The target is a bacterial nuclear transport factor 2 family protein.

Target sequence: MTEDEARSFAADWIEAWNSHDLDRIMTHYAEDLVLVSPIAAQLLNDPAGIVRGKDSLREYFQKGLNAFPQLRFDLIEVMRGLSSIVLYYKNQKGTKSGEFMELNPQRKITRVVANYSA

Starting nanobody (both chains are numbered sequentially): DVQLQASGGGSVQAGGSLRLSCVASQNILSFHYMGWYRQVPGSQRERVALILKLIIDYAGSVEGRFTISRDNAKNSIYLQMNNLKPEDSAVYYCRAKGRNAYWGQGTQVTVSS

The two are predicted to dock like this:
Amino acid sequence: MTEDEARSFAADWIEAWNSHDLDRIMTHYAEDLVLVSPIAAQLLNDPAGIVRGKDSLREYFQKGLNAFPQLRFDLIEVMRGLSSIVLYYKNQKGTKSGEFMELNPQRKITRVVANYSA
Amino acid sequence: DVQLQASGGGSVQAGGSLRLSCVASQNILSFHYMGWYRQVPGSQRERVALILKLIIDYAGSVEGRFTISRDNAKNSIYLQMNNLKPEDSAVYYCRAKGRNAYWGQGTQVTVSS
């Protein structure tokens, strides 16, 4: 993935979330994705905080959008790996997130590890 | 006002193919995405395939059998449906989403076993 492709992917991801359009958000994810997040642990009342598969992810994201109707992200930086990226962004309350994403050759997210500032 | 004209539905036997077309009344590059949804009576419309600038996304039940494509010069998207199954029978709707969402009138697909 080139630098321009990584920035375009990140911009589309941010715009999808800021539109609160769940169909658009879900286009970024593979059918067999795995997400791990402290927010998932809280919202799903499951200390492992693991979400597997696109259907479960959609339900989790819907709960997030319902819980945070003012949710809005501002991109700070995109960092590239070989087949992965890290999105560094802040939310509407100033909380910063570092989100690791593995991508397949079709540029669908296969794994997410979400990290948040204090 | 955006108008979407869907066509290409019909009746086929299982294993057959159909090709749906959707023509938009404006430049389709102005939308965030376009795509196809389908609905059987008594159910909500379900996503079949979406096409964005850099991403194509399919419902798992149709992946490998259906192909969405775009012709920017004709302001059109298409859905090639191969190896059709009776469970693919539905009214198929074209959707375009920018600032607002727009729907076509739908085209019936009927697959007999």
């Amino acid at each position: 993935m080139t630098e321009d492709e990584a920035r375009s992917f990140a911009a589309d991801w941010i715009e999808a979330w800021n539109s609160h359009d769940l169909d658009r958000i879900m286009t970024h994810y593979a059918e067999d994705l795995v997400l791990v997040s402290p927010i998932a642990a809280q919202l799903l009342n499951d200390p492992a905080g693991i979400v597997r598969g696109k259907d479960s992810l959609r339900e989790y994201f819907q709960k997030g959008l319902n819980a945070f109707p003012q949710l809005r992200f501002d991109l700070i930086e995109v960092m590239r790996g070989l087949s992965s990226i890290v999105l560094y962004y802040k939310n509407q309350k100033g909380t910063k997130s570092g989100e690791f994403m593995e991508l397949n050759p079709q540029r669908k997210i296969t794994r997410v590890v979400a990290n948040y500032s204090a | 006002d955006v108008q979407l004209q869907a066509s290409g539905g019909g009746s086929v036997q299982a294993g057959g193919s159909l090709r749906l077309s959707c023509v938009a009344s404006q430049n389709i590059l102005s939308f965030h995405y376009m795509g196809w949804y389908r609905q059987v009576p008594g159910s909500q419309r379900e996503r079949v395939a979406l096409i964005l600038k850099l991403i194509i996304d399919y419902a798992g039940s149709v992946e490998g059998r259906f192909t969405i494509s775009r012709d920017n010069a004709k302001n059109s998207i298409y859905l090639q449906m191969n190896n059709l199954k009776p469970e693919d029978s539905a009214v198929y709707y074209c959707r375009a989403k920018g600032r607002n969402a727009y729907w076509g009138q739908g085209t019936q697909v009927t697959v007999s076993s």

All structures here are modeled, and the effects on binding estimated from them await experimental testing.

The first step is H32W+I55G. In the binder's CDR1, H32 hydrogen-bonds to and rests against target R24, while I55 in CDR2 lies against target T27, H28 and K108. Under these substitutions, predicted affinity moves upward, and the variant becomes the parent sequence. W32 gives up the hydrogen bond but spans target S19 and R24, and G55 makes no lasting contact. Elsewhere, binder L54 meets target D12 and binder K97 forms a salt bridge with target D21, while binder L50 loosens its contact with target D23 and T27. The broader ring and new ion pair may outweigh the losses, although neither substitution can be credited alone.

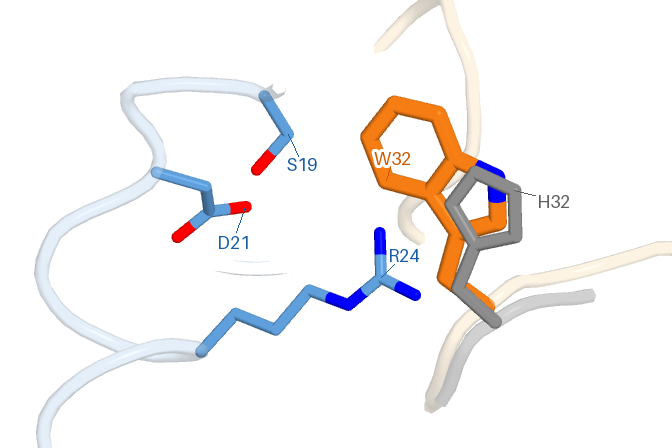
H32W near target S19, D21 and R24, with the old side chain in gray, the new in orange and target residues in blue. The close-ups each come from a single predicted structure, whose polar contacts are dashed; the text follows the consensus of the predictions, so the two can differ.

L52N+I56Y alters CDR2, where L52 rests on target T27 and the backbone of I56 hydrogen-bonds to target K108. In silico, the pair should lower affinity, so the parent sequence stays. N52 hydrogen-bonds to T27 and Y56 keeps the backbone bond, but binder L54 leaves target D12 and binder D57 loses its salt bridge to K108. These losses may cost more than the new contacts return.

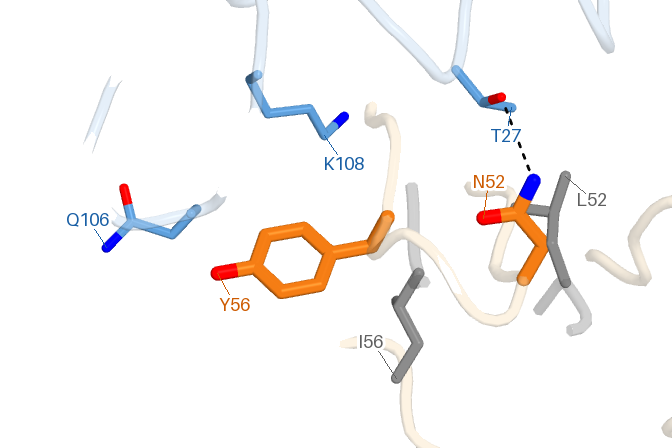
L52N+I56Y with target T27, Q106 and K108.

L54N+Y58S replaces the CDR2 leucine lying against target D12 and a tyrosine that only grazes target E31. The predicted verdict on binding is much worse, and no reliable complex is obtained. Leucine may supply a nonpolar surface against the target helix that asparagine cannot, though the tyrosine's removal could also matter.

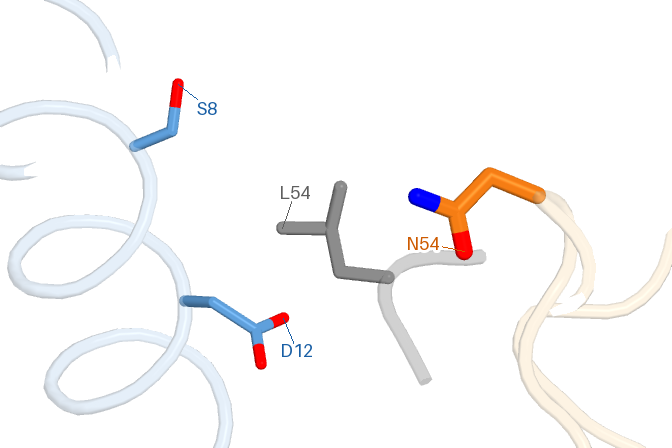
L54N overlaid on the parent's pose, beside target S8 and D12.

Y33R+R95N spans two loops. Binder Y33 hydrogen-bonds to target D21 and sits against D21 and R24, while R95 in CDR3 forms a salt bridge with target D23. With this pair, computed affinity falls sharply and the binder's placement becomes uncertain. Arginine might seem suited to D21, but it lacks the aromatic ring and could bring positive charge close to R24.

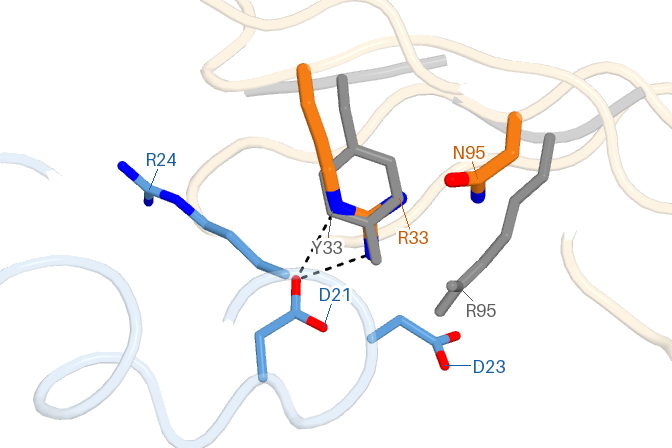
Y33R+R95N with target D21, D23 and R24.

R95I+K97N exchanges the two CDR3 residues that pair with target D23 and D21, respectively. Modeling suggests that this should greatly lower affinity, and it yields no dependable binding mode. Removing both positive charges plausibly leaves the acidic patch poorly matched, but does not show that each is needed.

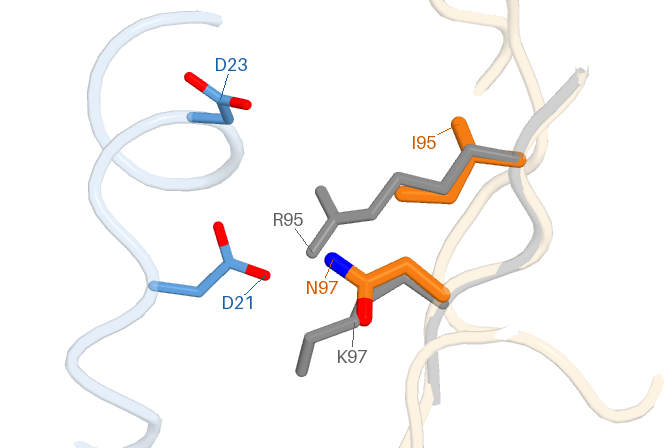
R95I+K97N overlaid on the parent's pose, beside target D21 and D23.

Y33R+I56D+A59P combines changes at the binder tyrosine on target D21 and R24, the residue whose backbone binds target K108, and an alanine at the fringe of target E31. Binding is predicted to worsen greatly, with no settled orientation. Y33R has now twice accompanied a large decline, although proline could also distort CDR2.

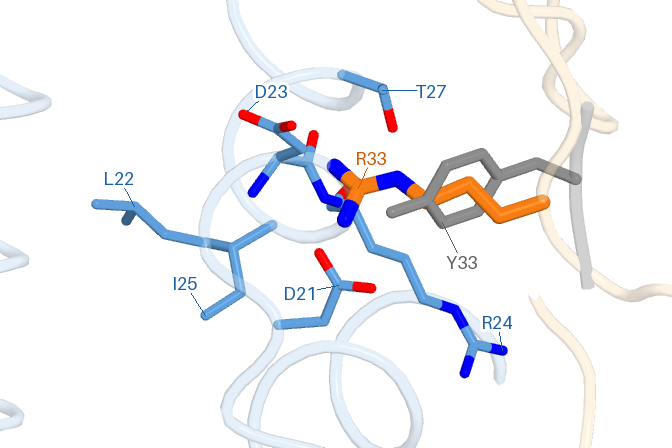
Y33R overlaid on the parent's pose, beside target D21, L22, D23, R24, I25 and T27.

W32H+L54I restores the original histidine in place of the tryptophan on target S19 and R24, and swaps the leucine on target D12 for its isomer. Under these changes, modeled affinity moves downward. H32 regains its hydrogen bond to R24 but misses S19, and I54 merely brushes target S8. Surface coverage appears to be worth more here than the recovered bond.

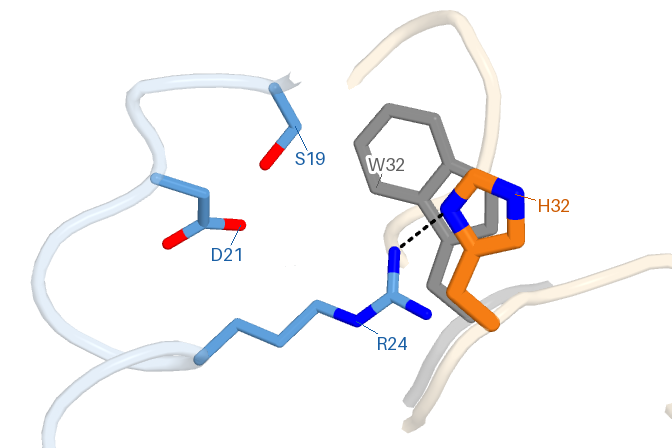
W32H with target S19, D21 and R24.

Y33G+I56W removes the binder side chain lying on target D21 and R24 and enlarges the residue backbone-bonded to target K108. In silico, affinity should drop steeply, and the complex cannot be modeled with confidence. Glycine offers neither ring nor hydroxyl, and tryptophan may be difficult to accommodate in CDR2.

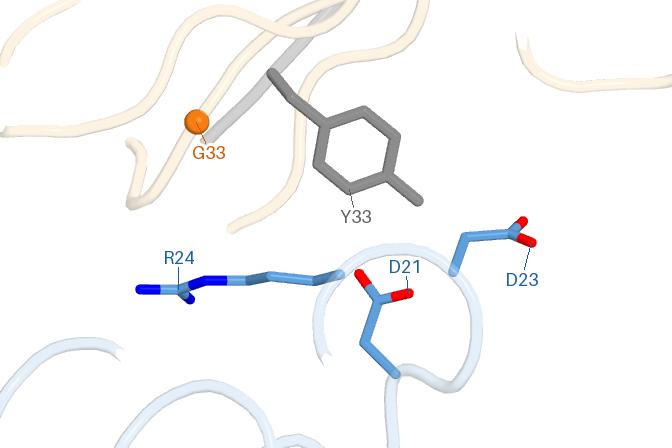
Y33G with target D21, D23 and R24.

Y33V+L50M+D57N again changes the tyrosine on target D21 and R24, along with two CDR2 residues. Binder L50 lightly touches target D23 and T27, while D57 rests on T27 and forms salt bridges with target K54 and K108. Predicted binding is far poorer, without a trustworthy arrangement of the chains. Asparagine preserves aspartate's shape but not the charge that suits two lysines, a likely cost in addition to the missing ring.

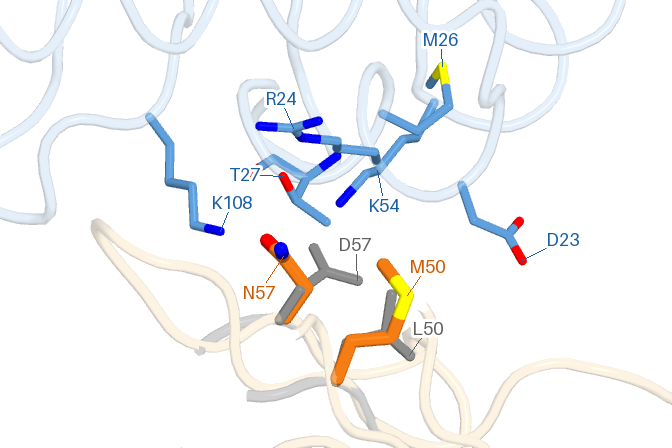
L50M+D57N overlaid on the parent's pose, beside target D23, R24, M26, T27, K54 and K108.

Y33F+L52V+Y58L removes the binder hydroxyl directed at target D21, shortens the leucine on target T27 and replaces the tyrosine bordering target E31. Computed affinity declines under this combination. F33 lies against target D23 and R24 but loses D21, V52 still meets T27, and L58 remains peripheral. Binder framework residue R47 gains a salt bridge with E31. The milder decline than with earlier replacements of Y33 suggests that the ring helps seat the binder, while the hydroxyl may add a useful bond.

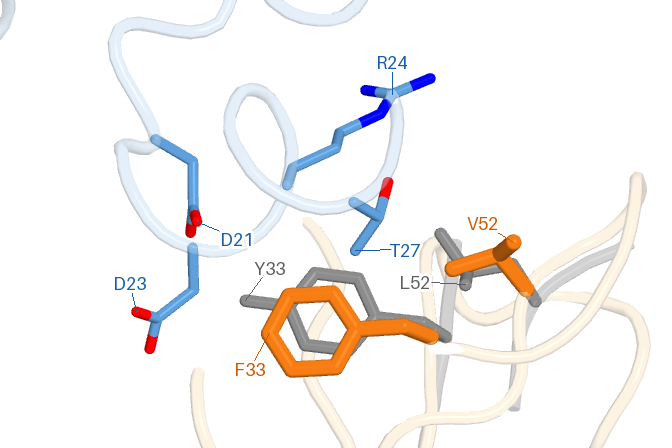
Y33F+L52V with target D21, D23, R24 and T27.

In I56A+D57E, the affected binder residues are the one backbone-bonded to target K108 and the aspartate bridging target K54 and K108. The models indicate that affinity should be much lower, and they give no clear docking position. Glutamate keeps the charge, so its extra length may misplace the carboxylate, or alanine may support the loop less well.

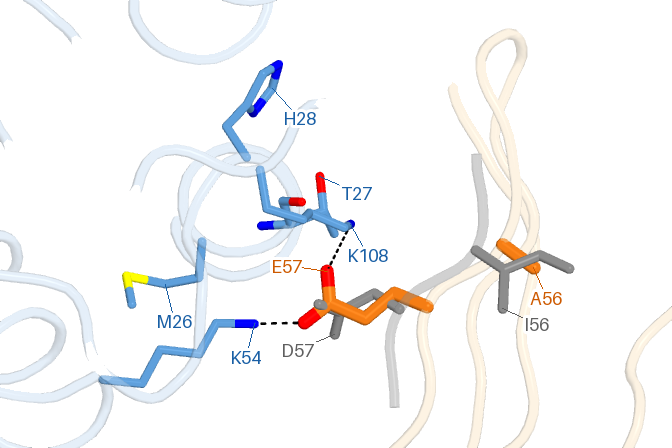
I56A+D57E with target M26, T27, H28, K54 and K108.

D57S+Y58L changes the same lysine-bridging aspartate and its neighbor near target E31. The modeled verdict is again a large loss of binding, with the interface unresolved. Because an earlier variant carrying Y58L retained a defined complex, suspicion falls mainly on serine, which cannot form either salt bridge.

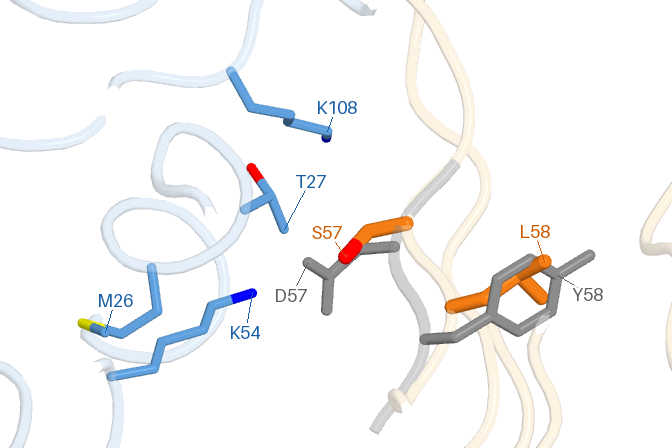
D57S+Y58L with target M26, T27, K54 and K108.

L50E+I56L substitutes the binder leucine skirting target D23 and T27 and the isoleucine whose backbone meets target K108. Under this pair, expected affinity moves far downward and no credible complex emerges. A glutamate near D23 would probably be repelled, though a contribution from L56 cannot be excluded.

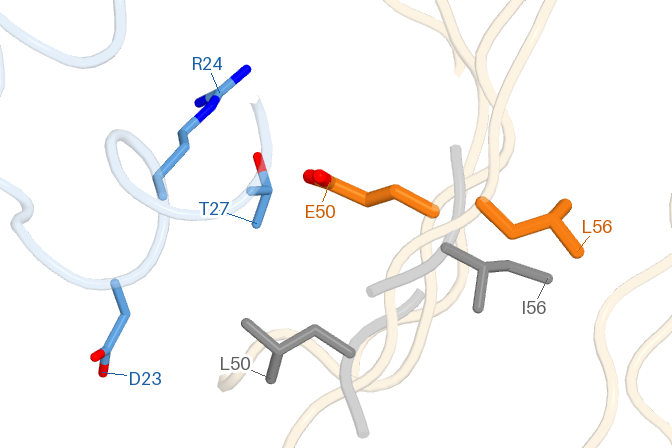
L50E+I56L with target D23, R24 and T27.

Y33N+R95G revisits the binder tyrosine on target D21 and R24 and the arginine paired with target D23. In silico, this should weaken binding severely, and the binder finds no well-defined position. The result fits every other variant lacking a ring at position 33, so it says little about R95 itself. The parent sequence remains H32W+I55G.

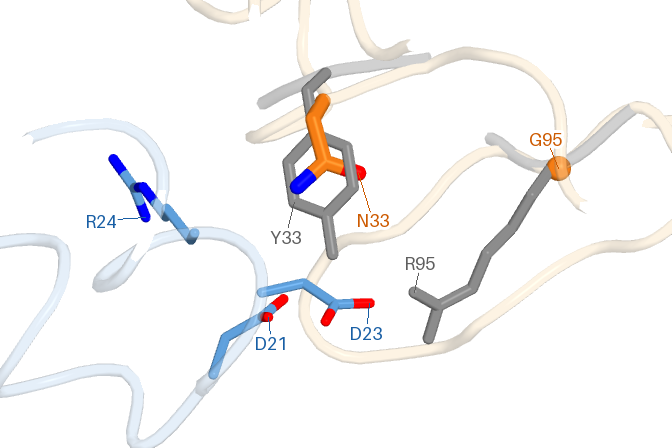
Y33N+R95G overlaid on the parent's pose, beside target D21, D23 and R24.

G55L+R95L+A101P changes that arginine, the partner of target D23, together with a CDR2 glycine and a CDR3 alanine that make no persistent target contact. Binding is predicted to improve, and this variant becomes the parent sequence. L55 reaches target H28, R107 and K108, while L95 and P101 stay out of steady contact. Binder L50 settles back onto target D23 and T27, and binder R47 no longer crowds the like-charged target K54. Leucine against the histidine ring and the aliphatic stems of the basic residues plausibly drives the gain. The R95 salt bridge is dispensable in this setting.

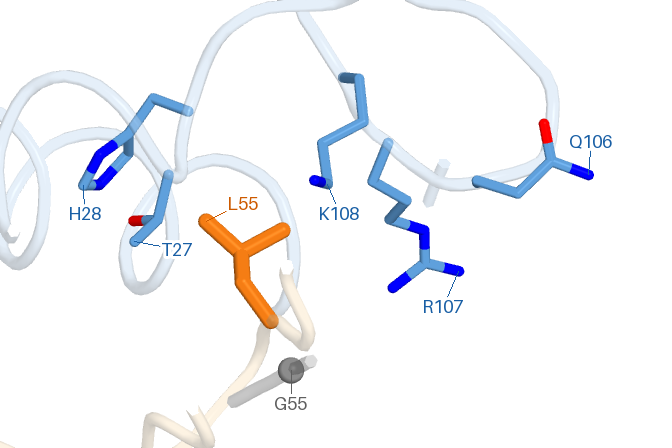
G55L with target T27, H28, Q106, R107 and K108.

L50M+L54V replaces two binder leucines, the first on target D23 and T27 and the second now on target S8. With these substitutions, predicted affinity moves sharply downward. M50 retains both contacts, whereas V54 only skims target S8 and D12, and an unfavorable approach of binder E63 to target E31 disappears. Valine may be too short, but the contacts do not fully explain so large a decline.

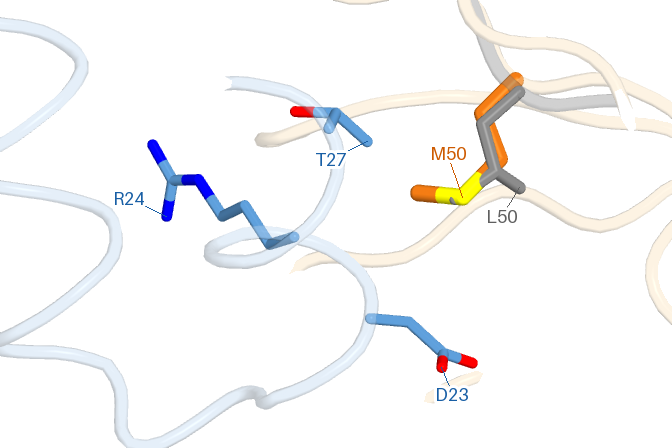
L50M with target D23, R24 and T27.

L52G+I56T removes the binder side chain resting on target T27 and changes the residue backbone-bonded to target K108. In silico, the pair should raise affinity, and it is carried into the parent sequence. G52 has no stable contact, and T56 keeps the backbone bond. Binder K53 now forms a salt bridge with target E15, despite also approaching the positive target R24. Glycine may give the loop freedom that asparagine and valine did not, while threonine preserves isoleucine's branching near the backbone.

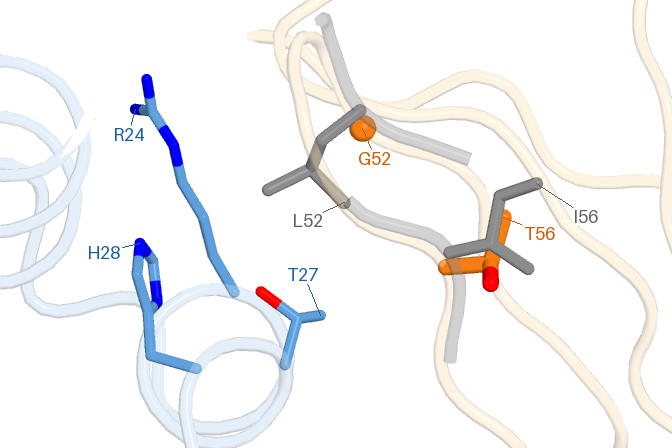
L52G+I56T with target R24, T27 and H28.

W32Q+L54Y+L55Y exchanges binder residues lying on target S19 and R24, on S8 and D12, and on H28 and R107, respectively. Computed binding is much worse, with no convincing bound structure. Glutamine forfeits the broad ring, and two adjacent tyrosines may be too bulky for sites that fit leucine.

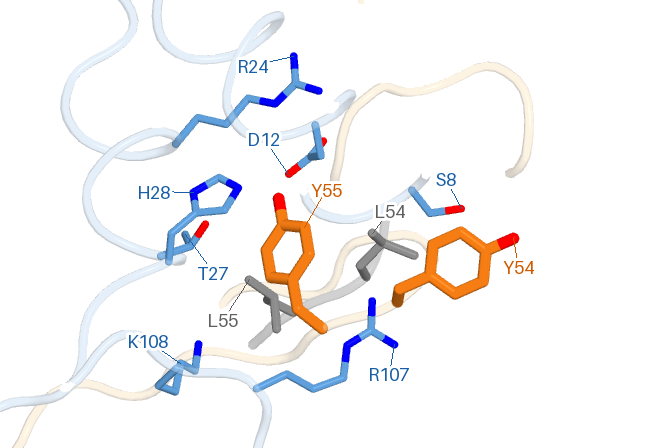
L54Y+L55Y with target S8, D12, R24, T27, H28, R107 and K108.

The best design overall carries H32W+L52G+I55L+I56T+R95L+A101P relative to the start. It is predicted to bind far better than the starting nanobody, through a confidently modeled interface.

Final sequence: DVQLQASGGGSVQAGGSLRLSCVASQNILSFWYMGWYRQVPGSQRERVALIGKLLTDYAGSVEGRFTISRDNAKNSIYLQMNNLKPEDSAVYYCLAKGRNPYWGQGTQVTVSS

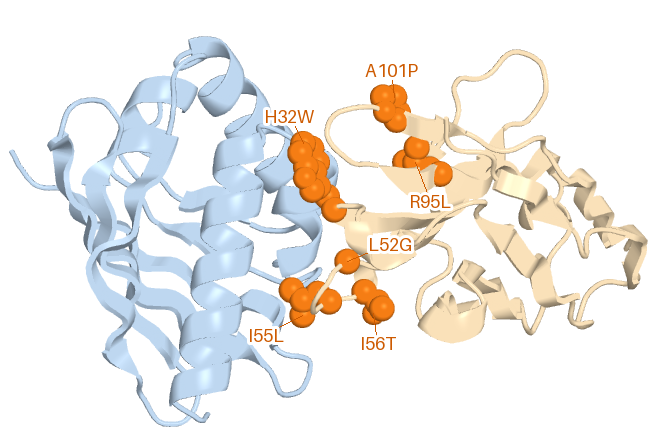
The final complex, with the target in pale blue, the binder in pale orange and side chains differing from the start as orange spheres.

Against this target, the predictions favor aromatic residues over the patch from S19 to R24, with tryptophan at binder position 32 and tyrosine at 33. Binder Y37 in the framework adds a hydrogen bond to target D23. In CDR2 they favor leucine at 50, 54 and 55, covering target D23 and T27, S8 and D12, and H28 and R107, respectively. Glycine at binder position 52 works together with threonine at 56, whose backbone binds target K108. The favored charges are an aspartate at 57 between target K54 and K108, and lysines at 53 and 97 facing target E15 and D21.

The models argue against losing the ring at binder position 33, neutralizing or lengthening D57, replacing L54, placing an acid at 50, or removing both CDR3 charges at 95 and 97. Because substitutions were always made in combination, these preferences are inferences from recurring patterns rather than isolated effects.